Student: The target is Holliday junction resolvase, with this sequence: MKYVITVEGIEAAPQGSKRHIGRGIMIESCKRVKSWRDAVRVEANKVVGELIEEPVHIDLVFWFHRPKSHLNAKGELKQSAPKYPTTRNKGDIDKLCRSTLDALTLSAIADDSQVVSLQAQKYYCDKKYTIKPHSMITIQTICKGSGDE

The starting minibinder is: MTREEALRLLESQLDEMERYLDETEAGDEGALERFDRADHRFVESVKRYEGAITKAEAEAVLRRYMAIMERRKEVLARHFLAMRRARARRARGQ

Predicted structure:
Amino acid sequence: MKYVITVEGIEAAPQGSKRHIGRGIMIESCKRVKSWRDAVRVEANKVVGELIEEPVHIDLVFWFHRPKSHLNAKGELKQSAPKYPTTRNKGDIDKLCRSTLDALTLSAIADDSQVVSLQAQKYYCDKKYTIKPHSMITIQTICKGSGDE
Amino acid sequence: MTREEALRLLESQLDEMERYLDETEAGDEGALERFDRADHRFVESVKRYEGAITKAEAEAVLRRYMAIMERRKEVLARHFLAMRRARARRARGQ
Repeated sequence: MKYVITVEGIEAAPQGSKRHIGRGIMIESCKRVKSWRDAVRVEANKVVGELIEEPVHIDLVFWFHRPKSHLNAKGELKQSAPKYPTTRNKGDIDKLCRSTLDALTLSAIADDSQVVSLQAQKYYCDKKYTIKPHSMITIQTICKGSGDE
Repeated sequence: MTREEALRLLESQLDEMERYLDETEAGDEGALERFDRADHRFVESVKRYEGAITKAEAEAVLRRYMAIMERRKEVLARHFLAMRRARARRARGQ
């Protein structure tokens, strides 16, 4: 069985770090994670009827907004612009996975210990394709029970 | 606003948020929306008054806020699970 959950109109947010960088920044991060997890749960409930209890492979793809500072006056990508979202505020890939798996638990899967294989990528959106920030979550059951349907 | 007044306001807003989670768990429709509005008010209060309280007090308020937000996550997980189970029972004609 394969389930595809698409979360549009929001950027993924990483599970909070214990690193202290300022109270305002930590509060904003907490609110971003809240909004992200809420959005994932809503979309998961539209796709997954009964909780998946089998072992799963999960693939996560996160698309982030490309800031204007990466573009020249003509709207073209600067030569100096990074290819991937590696800035601290977009979050470490493992923390993005953690927050997303927390949201999938009891929304799509029964427990995150079911995740036996995990793949994740993060990208900037491309202005050329008019892609808004979004994420794609793919859940594939590994055991035979779903594959016969 | 004095240090004591600011601290009392922030703590009362956190108390309010905890009560809305209690009400959500008790089945009060709309309590989660009230939580989210209280969350917004709390964030604005922190921006305005954090300079009136000590660093230690601000850190304690933040730790408590983070714990409340973690609790919200668990309350929502149970809410969505309950809705899924109710939907399944109706589909089977219960």

All structures and binding outcomes here are computed, not measured. What does E59->D in the binder do?

Tutor: It is predicted to improve binding. E59, on helix 3, has no steady partner, whereas the shorter aspartate forms a salt bridge with target R23. The charge is the same, so its placement probably matters. Elsewhere, binder L81 gains packing against target L106, while binder E70 loses its salt bridge to target R37. This candidate becomes the running best.

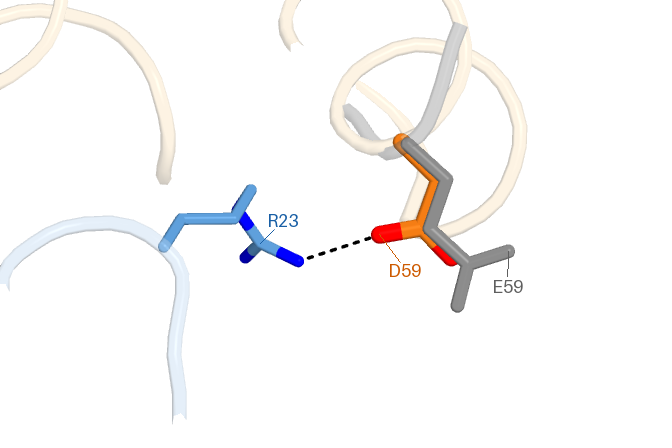
E59->D beside target R23, with the old side chain in gray, the new one in orange and target residues in blue. Only one of the repeated predictions is pictured each time, with dashes for its possible hydrogen bonds; a bond that most other predictions lack is treated as absent in the text.

Student: What about adding F42->W on helix 2?

Tutor: That comes out ahead in the prediction and is carried forward. Phenylalanine makes no lasting contact, but the larger tryptophan ring reaches target I27. Binder V46 and Y65 lose their contacts with I27, so tryptophan seems to take over covering that hydrophobic side chain.

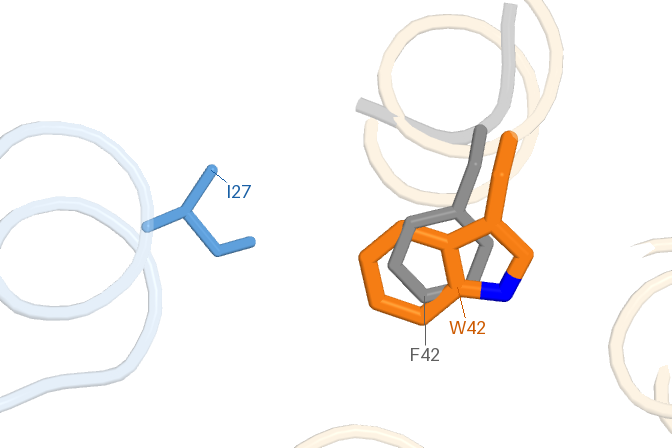
F42->W with target I27.

Student: And H40->Y, on the same helix?

Tutor: Predicted binding is essentially unchanged. Histidine only grazes target K31, and tyrosine finds no steady partner, which suggests this position contributes little. The running best keeps H40.

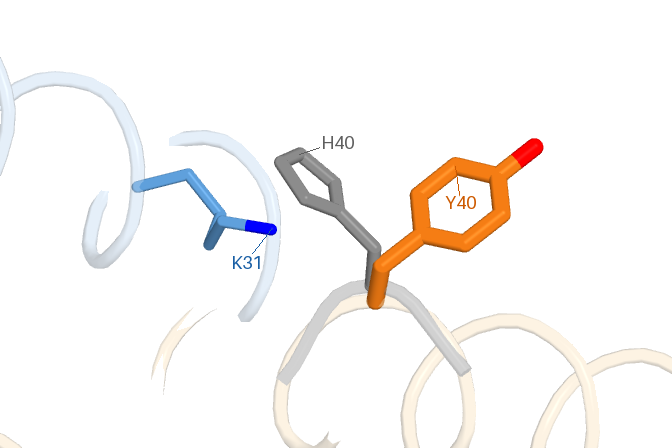
H40->Y with target K31.

Student: How does L62->K on helix 3 fare?

Tutor: It is predicted to destabilize the complex greatly. Leucine lies against target R23, M26 and I27. Lysine touches the same residues, but brings a positive charge into a largely hydrophobic patch beside an arginine, which is the likely cost. L62 stays.

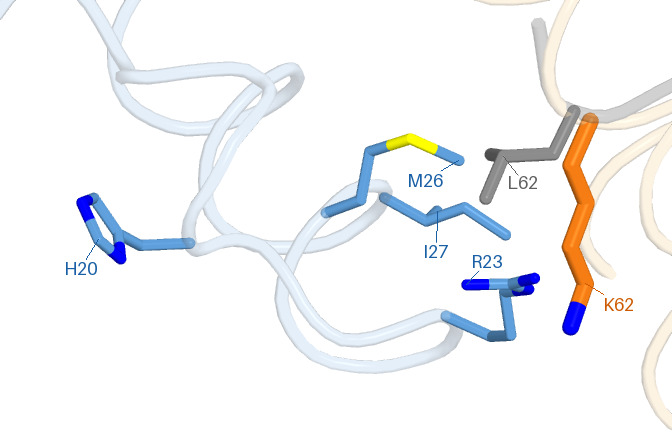
L62->K among target H20, R23, M26 and I27.

Student: What happens with R72->Y, further along helix 3?

Tutor: The candidate comes out about level in silico, so R72 is retained. Arginine forms a salt bridge with target D38 but rests against the like-charged target K34. Tyrosine packs against both and hydrogen-bonds to D38. Giving up an attraction and a repulsion together may even out.

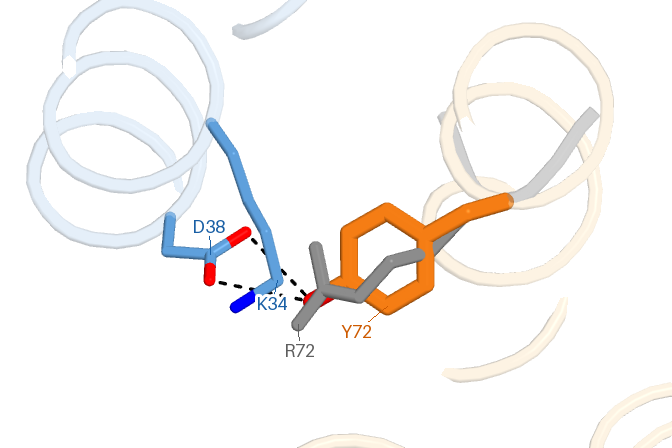
R72->Y with target K34 and D38.

Student: And nearby E70->I?

Tutor: It underperforms badly in silico and is dropped. In the running best, E70 only brushes target Q15 and R37, and isoleucine holds no steady contact. An acid may be useful near R37, but such faint contacts don't explain so large a loss.

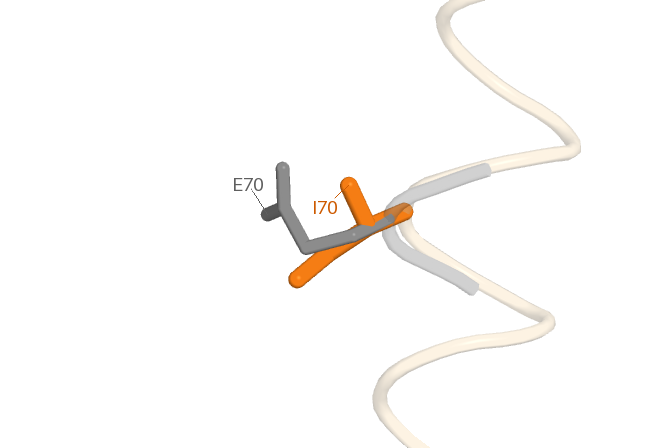
E70->I, with the old binder laid onto the new pose and no target residue close enough to draw.

Student: What does L81->Q do, toward the end of helix 3?

Tutor: It is predicted to impair binding severely. Leucine nestles against target L51 and L106, while glutamine hardly reaches either. A polar amide is presumably a poor match for two leucines.

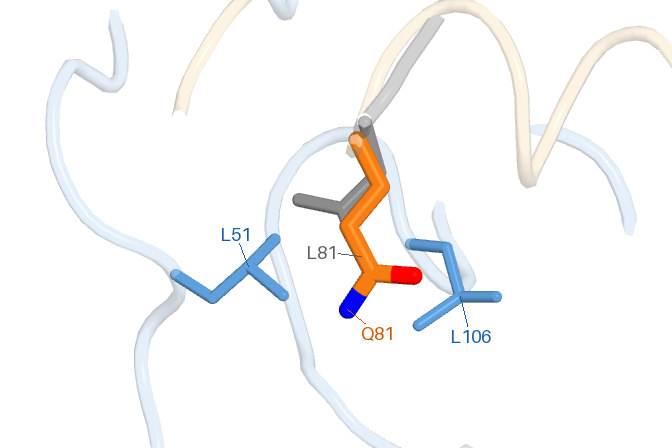
L81->Q with target L51 and L106.

Student: And L81->F at the same position?

Tutor: This candidate comes out behind the running best in the prediction, though by less. Phenylalanine keeps the contact with target L51 but loses the one with L106. The site seems to reward leucine's shape as well as its hydrophobicity, and L81 stays.

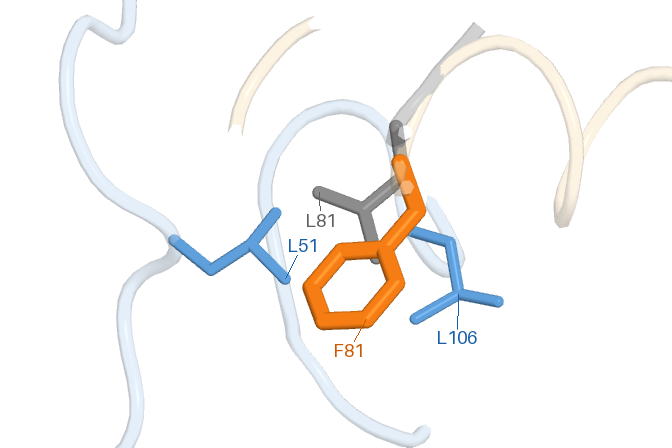
L81->F with target L51 and L106.

Student: How about M66->V, in the middle of helix 3?

Tutor: It is predicted to destabilize the complex. The long, flexible methionine rests on target M26, whereas valine makes no steady contact, probably because it is too short. M66 is kept.

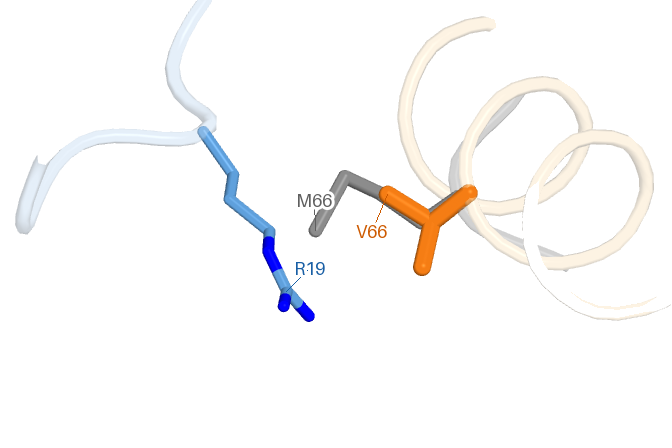
M66->V with target R19, the old binder laid onto the new pose.

Student: What comes of D36->L on helix 2?

Tutor: It falls far behind in the prediction. Aspartate makes only light contact with target K34, and with leucine the binder cannot be placed reliably on the target, so there are no new contacts to interpret. The negative charge may matter more than that light contact suggests.

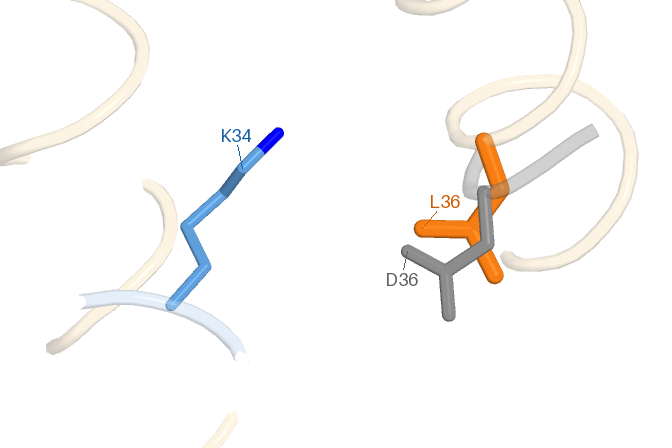
D36->L with target K34.

Student: And M69->Y on helix 3?

Tutor: It underperforms in silico, so M69 remains. Both side chains lie against target C30 and K34. Elsewhere, binder Y65 regains target I27, while binder R84 loses a hydrogen bond to the backbone of target V48. The rigid ring may shift how the helix sits, but the contacts don't settle the cause.

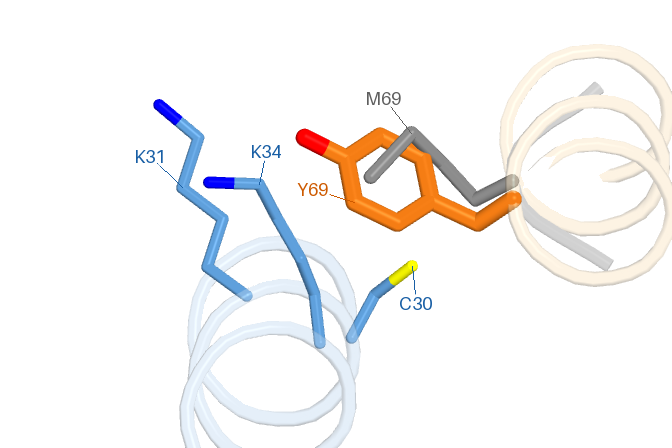
M69->Y with target C30, K31 and K34.

Student: What about D36->F?

Tutor: It is predicted to impair binding sharply. As with leucine, the aspartate near target K34 is gone and no dependable bound arrangement emerges. Two differently shaped hydrophobic residues fare alike, which points to the loss of the acid. D36 stays.

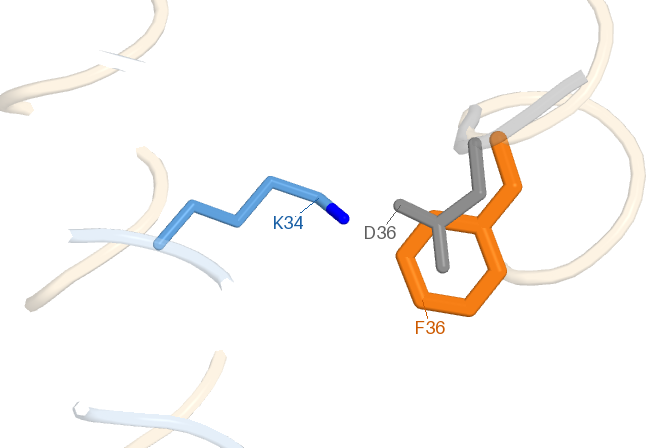
D36->F with target K34, the variant laid onto the earlier design's pose.

Student: How does E70->K compare with the running best?

Tutor: It comes out behind in the prediction and is not kept. Lysine gives up glutamate's faint contacts with target Q15 and R37 and gains no steady ones. Both changes here remove the acid, which may be their shared cost. Yet reversing the charge hurts less than isoleucine does, so charge cannot be the whole explanation.

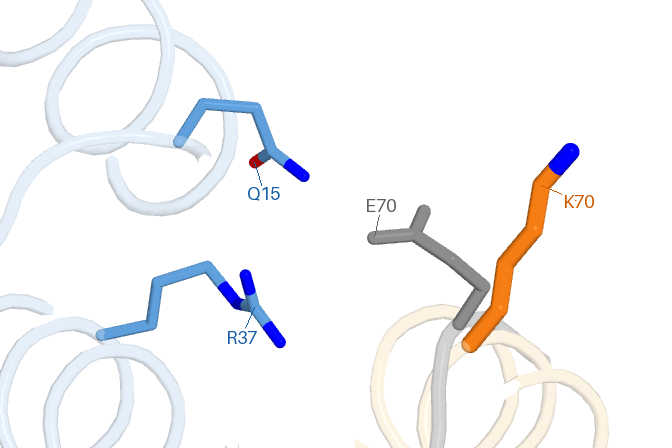
E70->K with target Q15 and R37.

Student: And K55->D, at the start of helix 3?

Tutor: That is predicted to stabilize the complex. Lysine just skims target R23, a like charge, while aspartate forms a salt bridge with it, plausibly turning a mild repulsion into an attraction. Binder E70 also recovers its bridge to target R37, although binder M69 and R84 lose contact with target C30 and V48, respectively. D55 joins D59 and W42 in the running best.

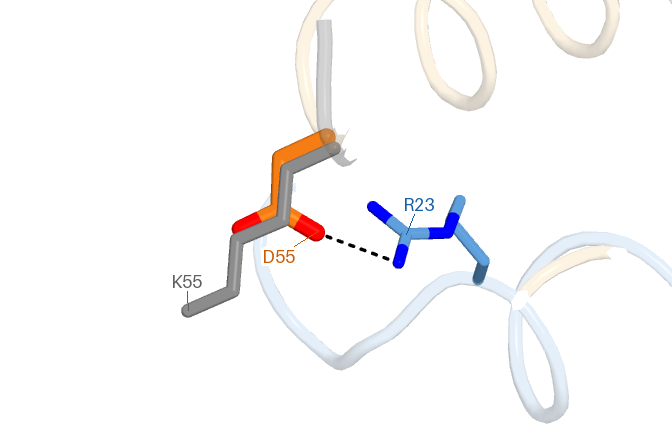
K55->D with target R23.

Student: What does A58->D do, one turn along?

Tutor: It underperforms by a wide margin in silico. Alanine sits directly against target R23, and with aspartate the prediction gives no trustworthy placement of the binder. There is probably too little room for a larger, charged group, even one of complementary sign. A58 is retained.

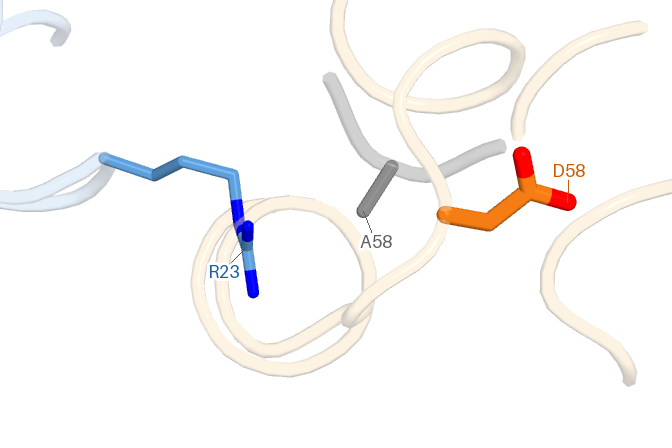
A58->D with target R23, the variant laid onto the earlier design's pose.

Student: And L62->S?

Tutor: It is predicted to destabilize the complex severely. Leucine covers target R23, M26 and I27, while serine leaves the bound arrangement uncertain. Taken with the lysine result, this suggests the position needs hydrophobic bulk, so L62 stays.

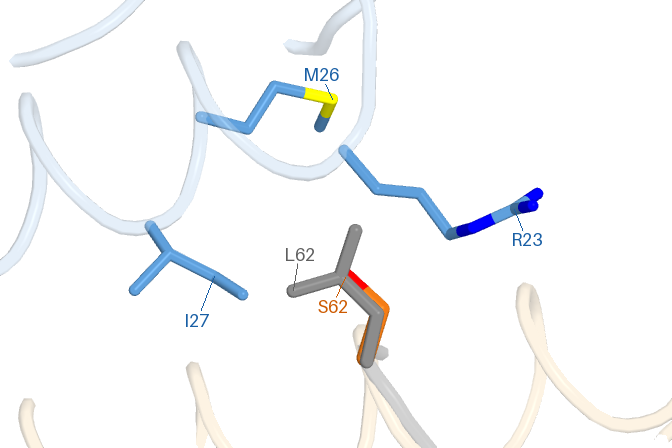
L62->S with target R23, M26 and I27, the variant laid onto the earlier design's pose.

Student: How does L76->A on helix 3 fare?

Tutor: It outperforms the running best in silico and is kept. Leucine and alanine both make only glancing contact with target D38 and R41, so the local contacts don't explain the gain. Elsewhere, binder M69 regains target C30, binder E70 loses its bridge to target R37, and like-charge pairings shift. A smaller side chain may let the helix settle differently.

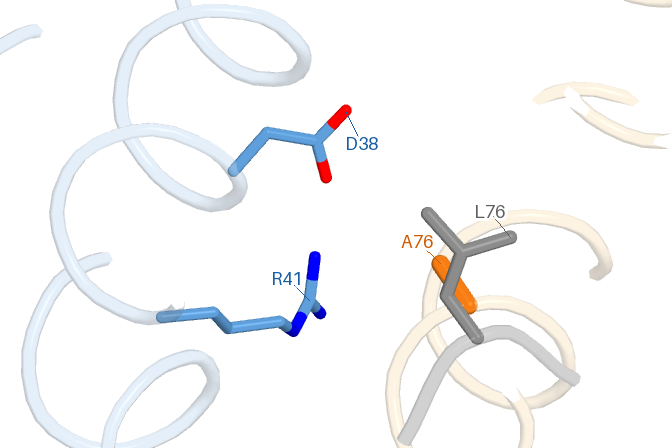
L76->A with target D38 and R41.

Student: Which candidate is best overall?

Tutor: The one combining F42->W, K55->D, E59->D and L76->A. It comes out far ahead of the start in the prediction, with a confidently modelled interface. Its sequence is: MTREEALRLLESQLDEMERYLDETEAGDEGALERFDRADHRWVESVKRYEGAITDAEADAVLRRYMAIMERRKEVAARHFLAMRRARARRARGQ

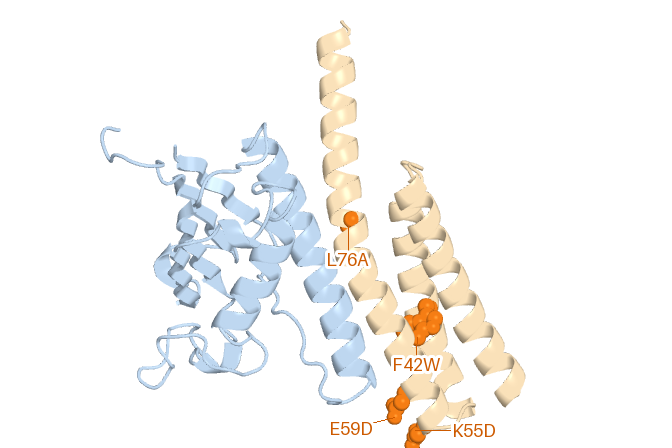
The whole final complex, with the target in pale blue, the binder in pale orange and the side chains that differ from the start as orange spheres.

Student: What does this target want from a binder?

Tutor: The predictions favor hydrophobic packing bordered by well-placed acids. Binder W42, V43, L62, Y65, M66 and M69 cover the target's M26, I27 and C30, with a large aromatic preferred at 42, leucine at 62 and flexible methionines at 66 and 69. Binder E50, D55 and D59 form salt bridges with target R23, while a small alanine at 58 fits against it. Binder D36 and D39 pair with target K34, and D39 also with K31.

Further along, binder R72 and K73 pair with target D38 and D102, respectively, though tyrosine serves about as well at 72. Binder F80 lies against target D38, R41 and V42, binder L81 spans target L51 and L106, and binder R84 hydrogen-bonds to target N45 and nearby loop backbone. Glutamate at 70 and alanine at 76 are also favored, for less clear reasons.

The predictions argue against polar or charged side chains at binder position 62, glutamine or phenylalanine at 81, a short side chain at 66, tyrosine at 69, and removing the acids at 36 or 70. Around target R23, they favor acids that reach in from 55 and 59, and disfavor one at the packing position 58.